The target was MraZ, a transcriptional regulator from an unclassified member of the Elusimicrobiota, and the sequence used may represent one domain of it.

Target sequence: MSETPNFVGAYFYALDAKNRLAIPSKIRFAIKNPREMVLSCGLEGCLNLYQSDSWKKIGDKLDSMALKDKSAHRAFKRMLFASASEVEFDDEGRILVPQALAAYADLKREAAIIGVGEKIEVWAKHRWAQYEKKQRGAFAKYASHLEI

The site was largely helical and hydrophobic. It included target M65, F76, M79 and L80, with charged D69 and R78 nearby, and continued past C41 and L43 to the helix bearing A100 and Y104. The starting binder was a 67-residue minibinder that laid two helices against this surface.

Starting design: SEEEKELEAKKMLIKLGKVWKEFFKVEFKLFEGEDSEEFKKMMKDYKELEAALRKLEAEVKELMKKQ

A model of the two together, with the target as the first chain:
Amino acid sequence: MSETPNFVGAYFYALDAKNRLAIPSKIRFAIKNPREMVLSCGLEGCLNLYQSDSWKKIGDKLDSMALKDKSAHRAFKRMLFASASEVEFDDEGRILVPQALAAYADLKREAAIIGVGEKIEVWAKHRWAQYEKKQRGAFAKYASHLEI
Amino acid sequence: SEEEKELEAKKMLIKLGKVWKEFFKVEFKLFEGEDSEEFKKMMKDYKELEAALRKLEAEVKELMKKQ
């Protein structure tokens, strides 16, 4: 089995009253260590869900960046880890989304779960819809230049 | 080039820093009224993040002038 996960697909589920979100079985079965997952902030107001090995690579990558200012480096590393939460799947394949992360992503009920290679993205459905609409316009423009 | 890779890495760190600022704003709002040592430490860390971002943005601006 590959060391690097290859998550794919788009799925639409809802958070329950306890802020738990089911992750599709096709995605879950690609995870090597489902009891060692990390949920963190995404760049576009979504959440990122990583395996612990993939999360470690993110931390290592930050360490490898050549910041001359050691105080700035410590600040970024501190924020990277302080904003993340360890999560694990329950017996029904759900994760508990921490309150602060859910609020950051505006995750209230409806979610889009997107496989993006080494990570899984979790979006509020309305934010995913806005993103998809924006990309549809951009894709149509670029597709005409690529003659597809 | 090594210079283009450095510029792109710094641009990414700026994006991440802005994400963390937004997350902390949410966290402060959720726990409004708390007056704990953990909350005070969080405020200090937030101020350090702001200073680091300001410096990094200045560095990126200078690097772009040399292109």

Every structure and binding effect described here was computed, not measured. Each trial was compared with the baseline, the best design up to that point.

## Trial 1: D45S

D45S, in the binder's second helix, left predicted affinity about the same. The aspartate had packed against target R78 and M79 and formed a salt bridge with R78, whereas serine touched only M79. Meanwhile binder F24 gained contact with target A82, and binder K41 no longer sat near the like charge of R78. These shifts may have offset the lost bridge. The baseline stayed.

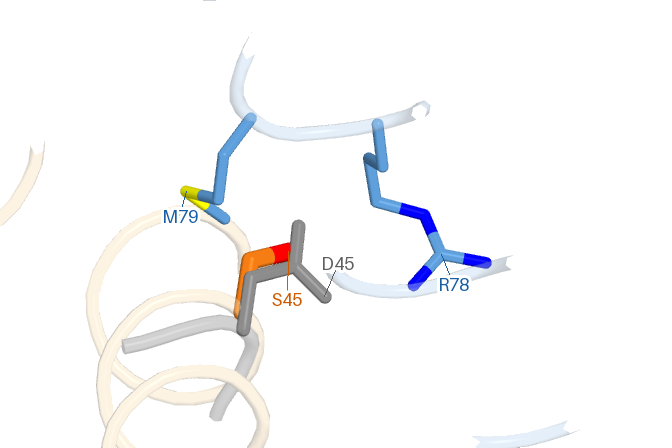
D45S beside target R78 and M79, with the old side chain gray, the new one orange and target residues blue. Here and below, any dashes link polar atoms that lie close in one sampled model; the description keeps to bonds found in a majority of the models.

## Trial 2: L53F

L53F was predicted to destabilize the complex. Leucine in the second helix had rested on target F76, but the larger phenylalanine hardly reached it. The rigid ring perhaps could not follow the leucine's path, and the edit was dropped.

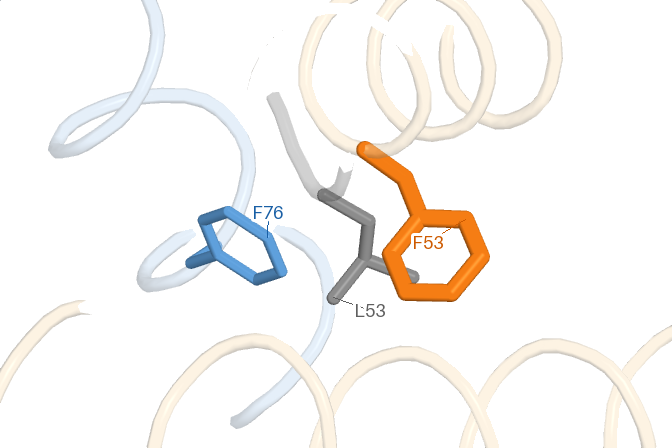
L53F with target F76.

## Trial 3: F23N

With F23N, predicted affinity fell sharply. From the first helix, F23 had contacted target C41, S83, A100, L101 and Y104, a mostly nonpolar pocket. The variant could not be placed reliably, but a small polar amide would be expected to fill that pocket poorly. F23 stayed.

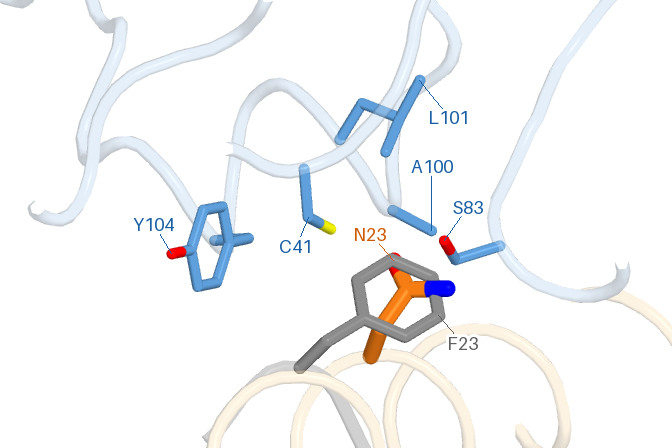
F23N among target C41, S83, A100, L101 and Y104.

## Trial 4: F24S, E27Y, L49K

Together, F24S, E27Y and L49K ranked far worse. Binder F24 and L49 had flanked target M79 from opposite helices, L49 also touched target F76, and E27 only grazed target A100. No dependable model of the complex emerged. Losing nonpolar cover around M79 was a plausible cause, though no single edit could be blamed, and none was kept.

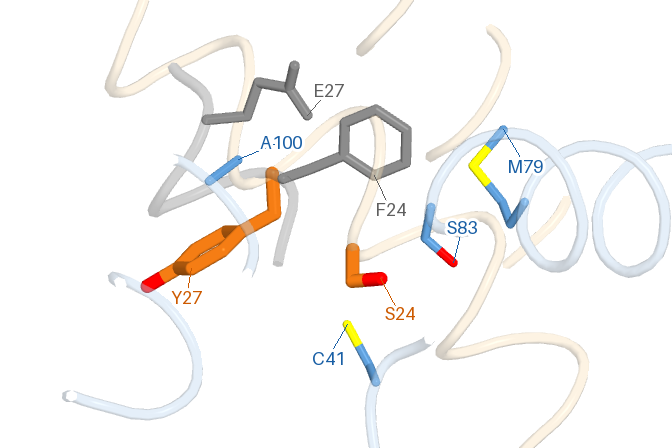
E27Y and F24S laid onto the earlier design's pose, with target C41, M79, S83 and A100.

## Trial 5: F23L, K41E, E48I

Predicted affinity decreased with F23L, K41E and E48I, and all were discarded. In principle, K41E relieved a repulsion from target R78, but E48I removed a salt bridge to that same arginine, and F23L put a smaller side chain at the pocket by target L101. The binder's placement was too uncertain to weigh these effects.

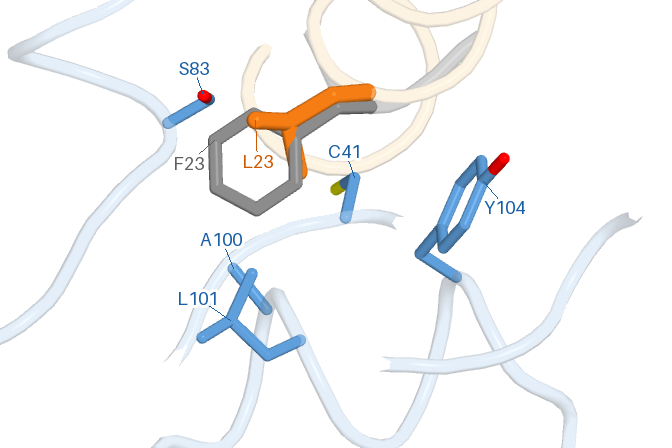
F23L with target C41, S83, A100, L101 and Y104.

## Trial 6: V19I, E27F, L53F

The combination of V19I, E27F and L53F ranked worse and was set aside. I19 retained valine's contacts with target C41 and L43 but lost Y104. F27 packed on target A100, which glutamate had only brushed, while F53 again had little contact with target F76. Elsewhere, binder L49 reached target A75, K41 moved clear of target R78, and W20 lost its hydrogen bond to target S83. L53F had been unfavorable alone, so the other edits were hard to judge.

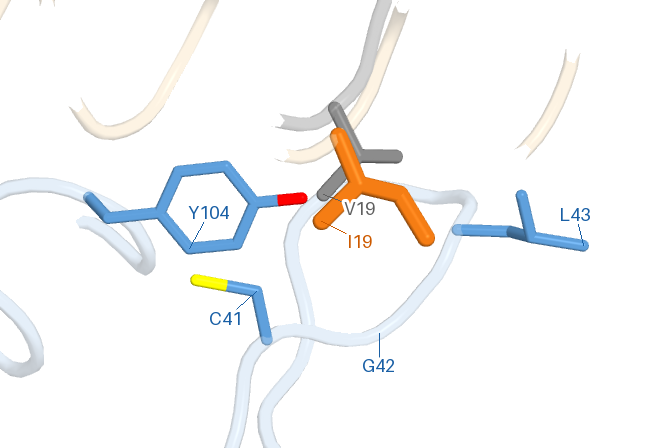
V19I with target C41, G42, L43 and Y104.

## Trial 7: F23L, L30M, A52E

F23L, L30M and A52E were predicted to destabilize the complex severely, and the baseline was unchanged. Binder L30 had lain against target Q99 and A100, and little A52 against target A72 and F76. There was no trustworthy pose to inspect. A glutamate on that nonpolar patch could have been costly, as could losing the F23 ring.

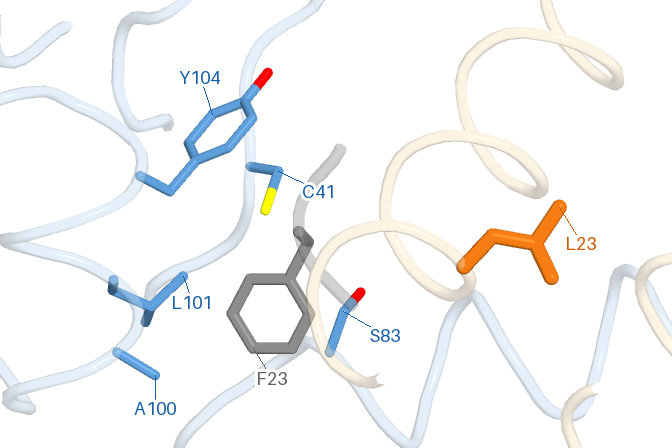
F23L laid onto the earlier design's pose, with target C41, S83, A100, L101 and Y104.

## Trial 8: E22P

E22P brought a steep fall in predicted affinity and was rejected. E22 had packed against target Y104 from within the first helix, and the variant's position was unresolved. Proline lacks the backbone NH needed for helical hydrogen bonding, so it probably distorted the helix right beside binder F23.

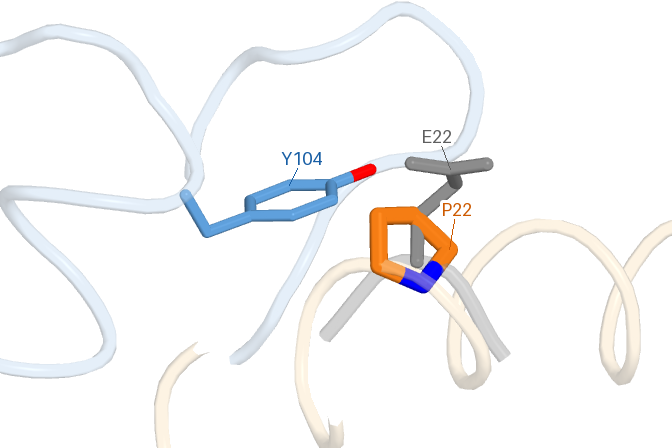
E22P beside target Y104.

## Trial 9: L13R

L13R ranked far worse. This first-helix leucine had nestled against target M65 and L67, and with arginine no convincing arrangement was found. A long, charged side chain was presumably a poor match for those greasy neighbors, so L13 remained.

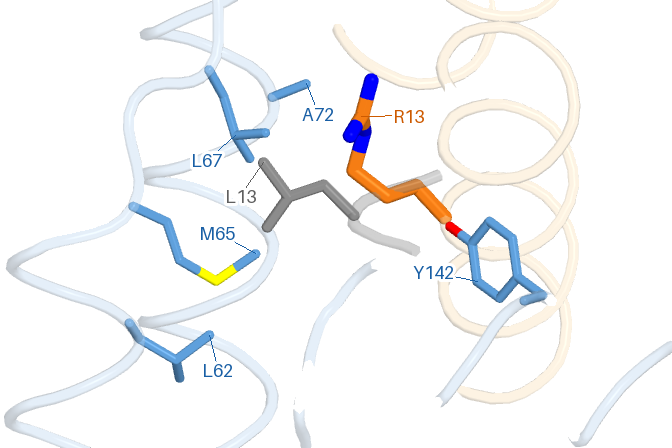
L13R with target L62, M65, L67, A72 and Y142.

## Trial 10: A9N

Predicted affinity rose with A9N. Alanine, one helical turn before binder L13, had made no consistent contact with the target, whereas asparagine packed against target M65. Its extra reach may have extended the edge of the interface, where an amide could stay partly in water. This design became the baseline.

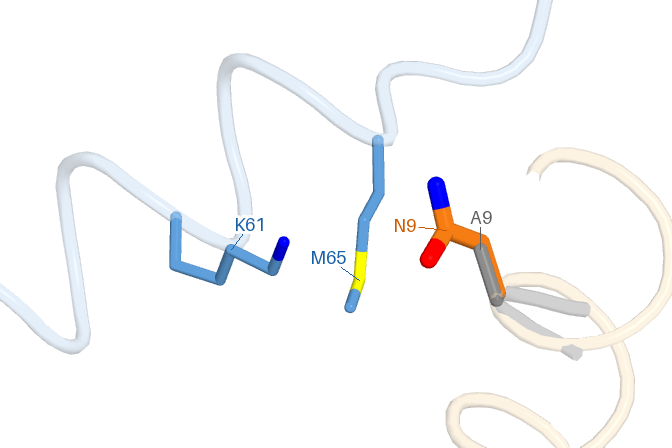
A9N with target K61 and M65.

## Trial 11: F24I, L49K, L53H

F24I, L49K and L53H lowered predicted affinity greatly and were not retained. In this baseline, binder F24 touched target M79, L49 touched target F76 and M79, and L53 only skimmed F76. The new contacts could not be assigned. As in trial 4, a lysine facing nonpolar residues was suspect, but both trials also replaced F24.

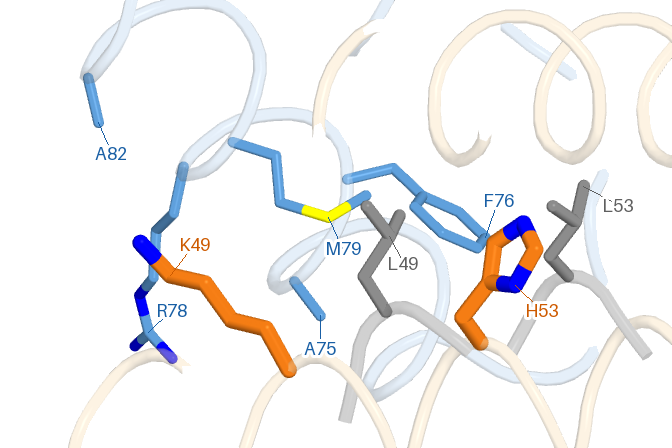
L49K and L53H with target A75, F76, R78, M79 and A82.

## Trial 12: E48D

E48D ranked about level with the baseline, which was retained. Glutamate had formed a salt bridge with target R78, but the shorter aspartate made only glancing contact with target A75 and R78. Binder D45 also lost its packing and salt bridge to R78. As in trial 1, these charge pairs seemed to contribute little, perhaps because water competed for them.

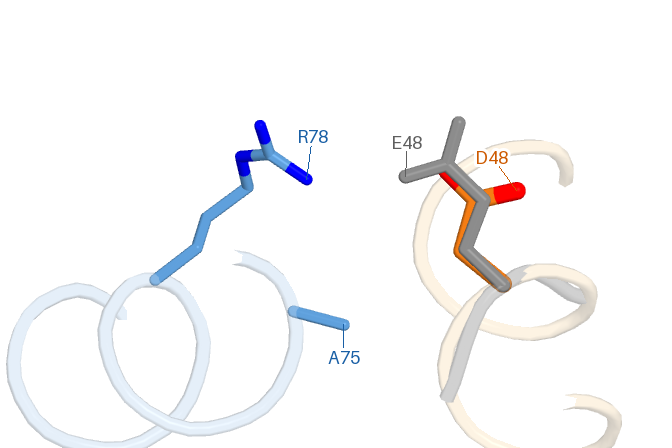
E48D with target A75 and R78.

## Trial 13: F24W

With F24W, predicted affinity decreased, so phenylalanine stayed. Both rings packed against target M79, and the contacts did not explain the difference. The bulkier indole may simply have fitted less well.

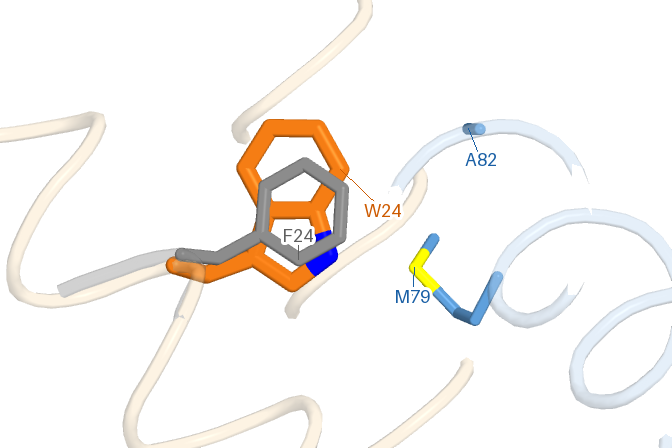
F24W with target M79 and A82.

## Trial 14: V19T, V26I, L30M

V19T, V26I and L30M, all in the first helix, were together predicted to stabilize the complex. Threonine, shaped like valine but more polar, kept target Y104 while losing C41 and L43. Position 26 shifted from target A100 and A103 to A103 and Y104, and M30 preserved leucine's contacts with target Q99 and A100. Binder W20 lost its hydrogen bond to target S83, and D45 its packing on target R78. A closer fit along the Y104 helix was possible, but the contacts offered no clear explanation, and no edit was isolated. All three entered the baseline.

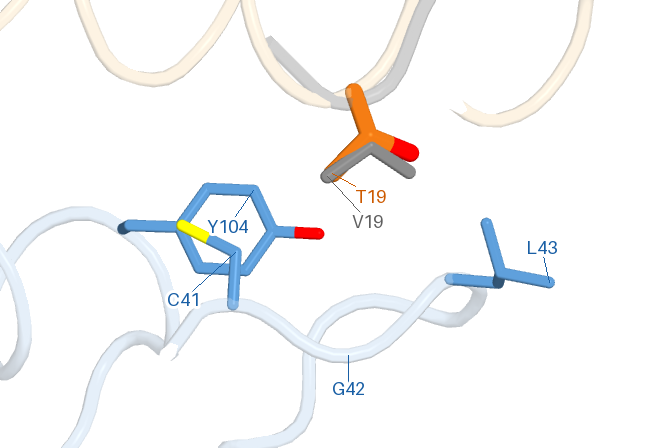
V19T with target C41, G42, L43 and Y104.

## Trial 15: F24M, E27Q, L49I

Predicted affinity fell with F24M, E27Q and L49I. By now binder F24 covered target M79, A82 and S83, and methionine kept only M79. E27 had settled against target A100, which glutamine scarcely met. I49 added target A75 to leucine's contacts with F76 and M79, apparently without making up for the losses. None was carried forward.

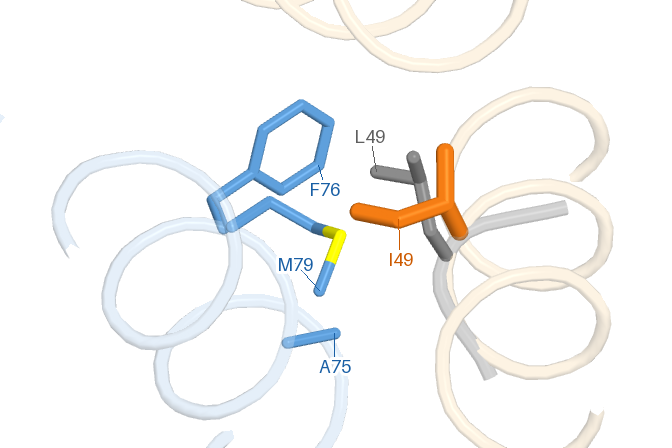
L49I with target A75, F76 and M79.

## Trial 16: E6D, L13I, F24E

The variant with E6D, L13I and F24E ranked far worse and was abandoned. Binder E6 had no steady partner, but L13 had contacted target M65, L67 and F76, and F24 had covered target M79, A82 and S83. The complex could not be modelled with confidence. Replacing that ring with a charge was a likely liability, though branching near the backbone at position 13 could also have disturbed packing.

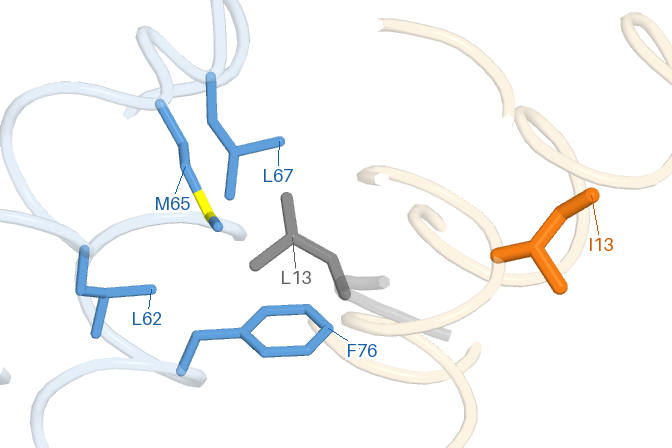
L13I laid onto the earlier design's pose, with target L62, M65, L67 and F76.

## Trial 17: W20L

W20L increased predicted affinity. Tryptophan in the first helix had packed against target F76, M79 and L80, and its hydrogen bond to target S83 was already gone. Leucine kept M79 and L80, while binder L16 picked up F76 and binder D45 lost contact with target M79. The smaller side chain may have let the helix settle more comfortably. The edit was kept.

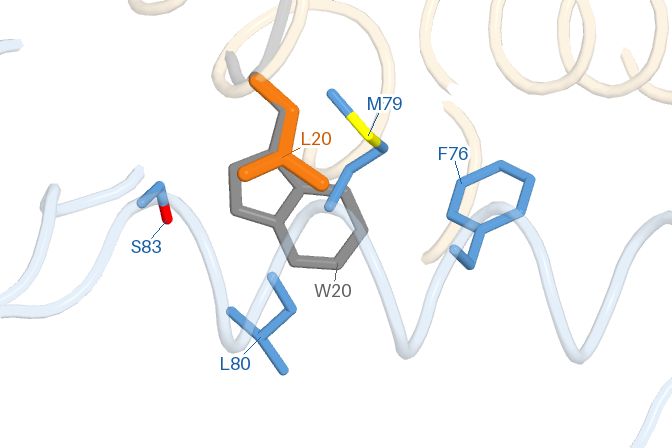
W20L with target F76, M79, L80 and S83.

## The resulting design

The best design carried A9N, V19T, W20L, V26I and L30M. It ranked far better than the start, and its predicted interface was confident.

Final design: SEEEKELENKKMLIKLGKTLKEFFKIEFKMFEGEDSEEFKKMMKDYKELEAALRKLEAEVKELMKKQ

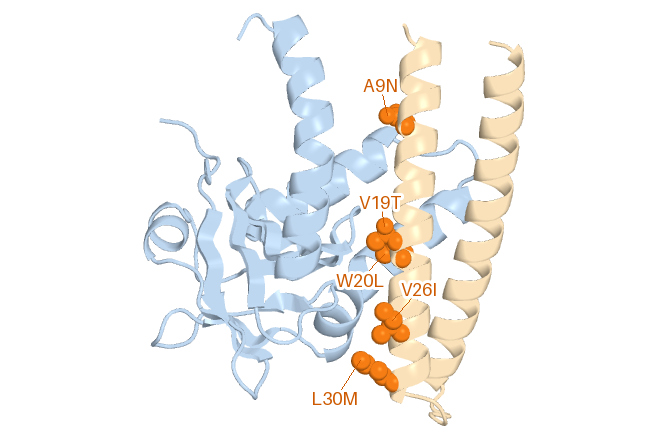
The whole final complex, with the target pale blue, the binder pale orange and side chains that differ from the start as orange spheres.

The predictions favored an unbroken first helix with a well-fitted hydrophobic face. On the binder, that meant phenylalanine at 23 for the pocket by target L101 and Y104, phenylalanine at 24 over target M79, and leucine at 13 against target M65 and L67. Leucine outranked tryptophan at 20, with L16 covering target F76. Toward the edges, N9 was favored, as were T19, I26 and M30 as a group.

On the second helix, the predictions supported retaining nonpolar L49 and A52 against target F76, although both were changed only alongside other edits. Salt bridges to target R78 appeared dispensable, and the one from binder K55 to target D69 went untested. What the predictions disfavored was proline within the first helix, charged or small polar groups in place of its central hydrophobic residues, and larger rings at 24 or 53.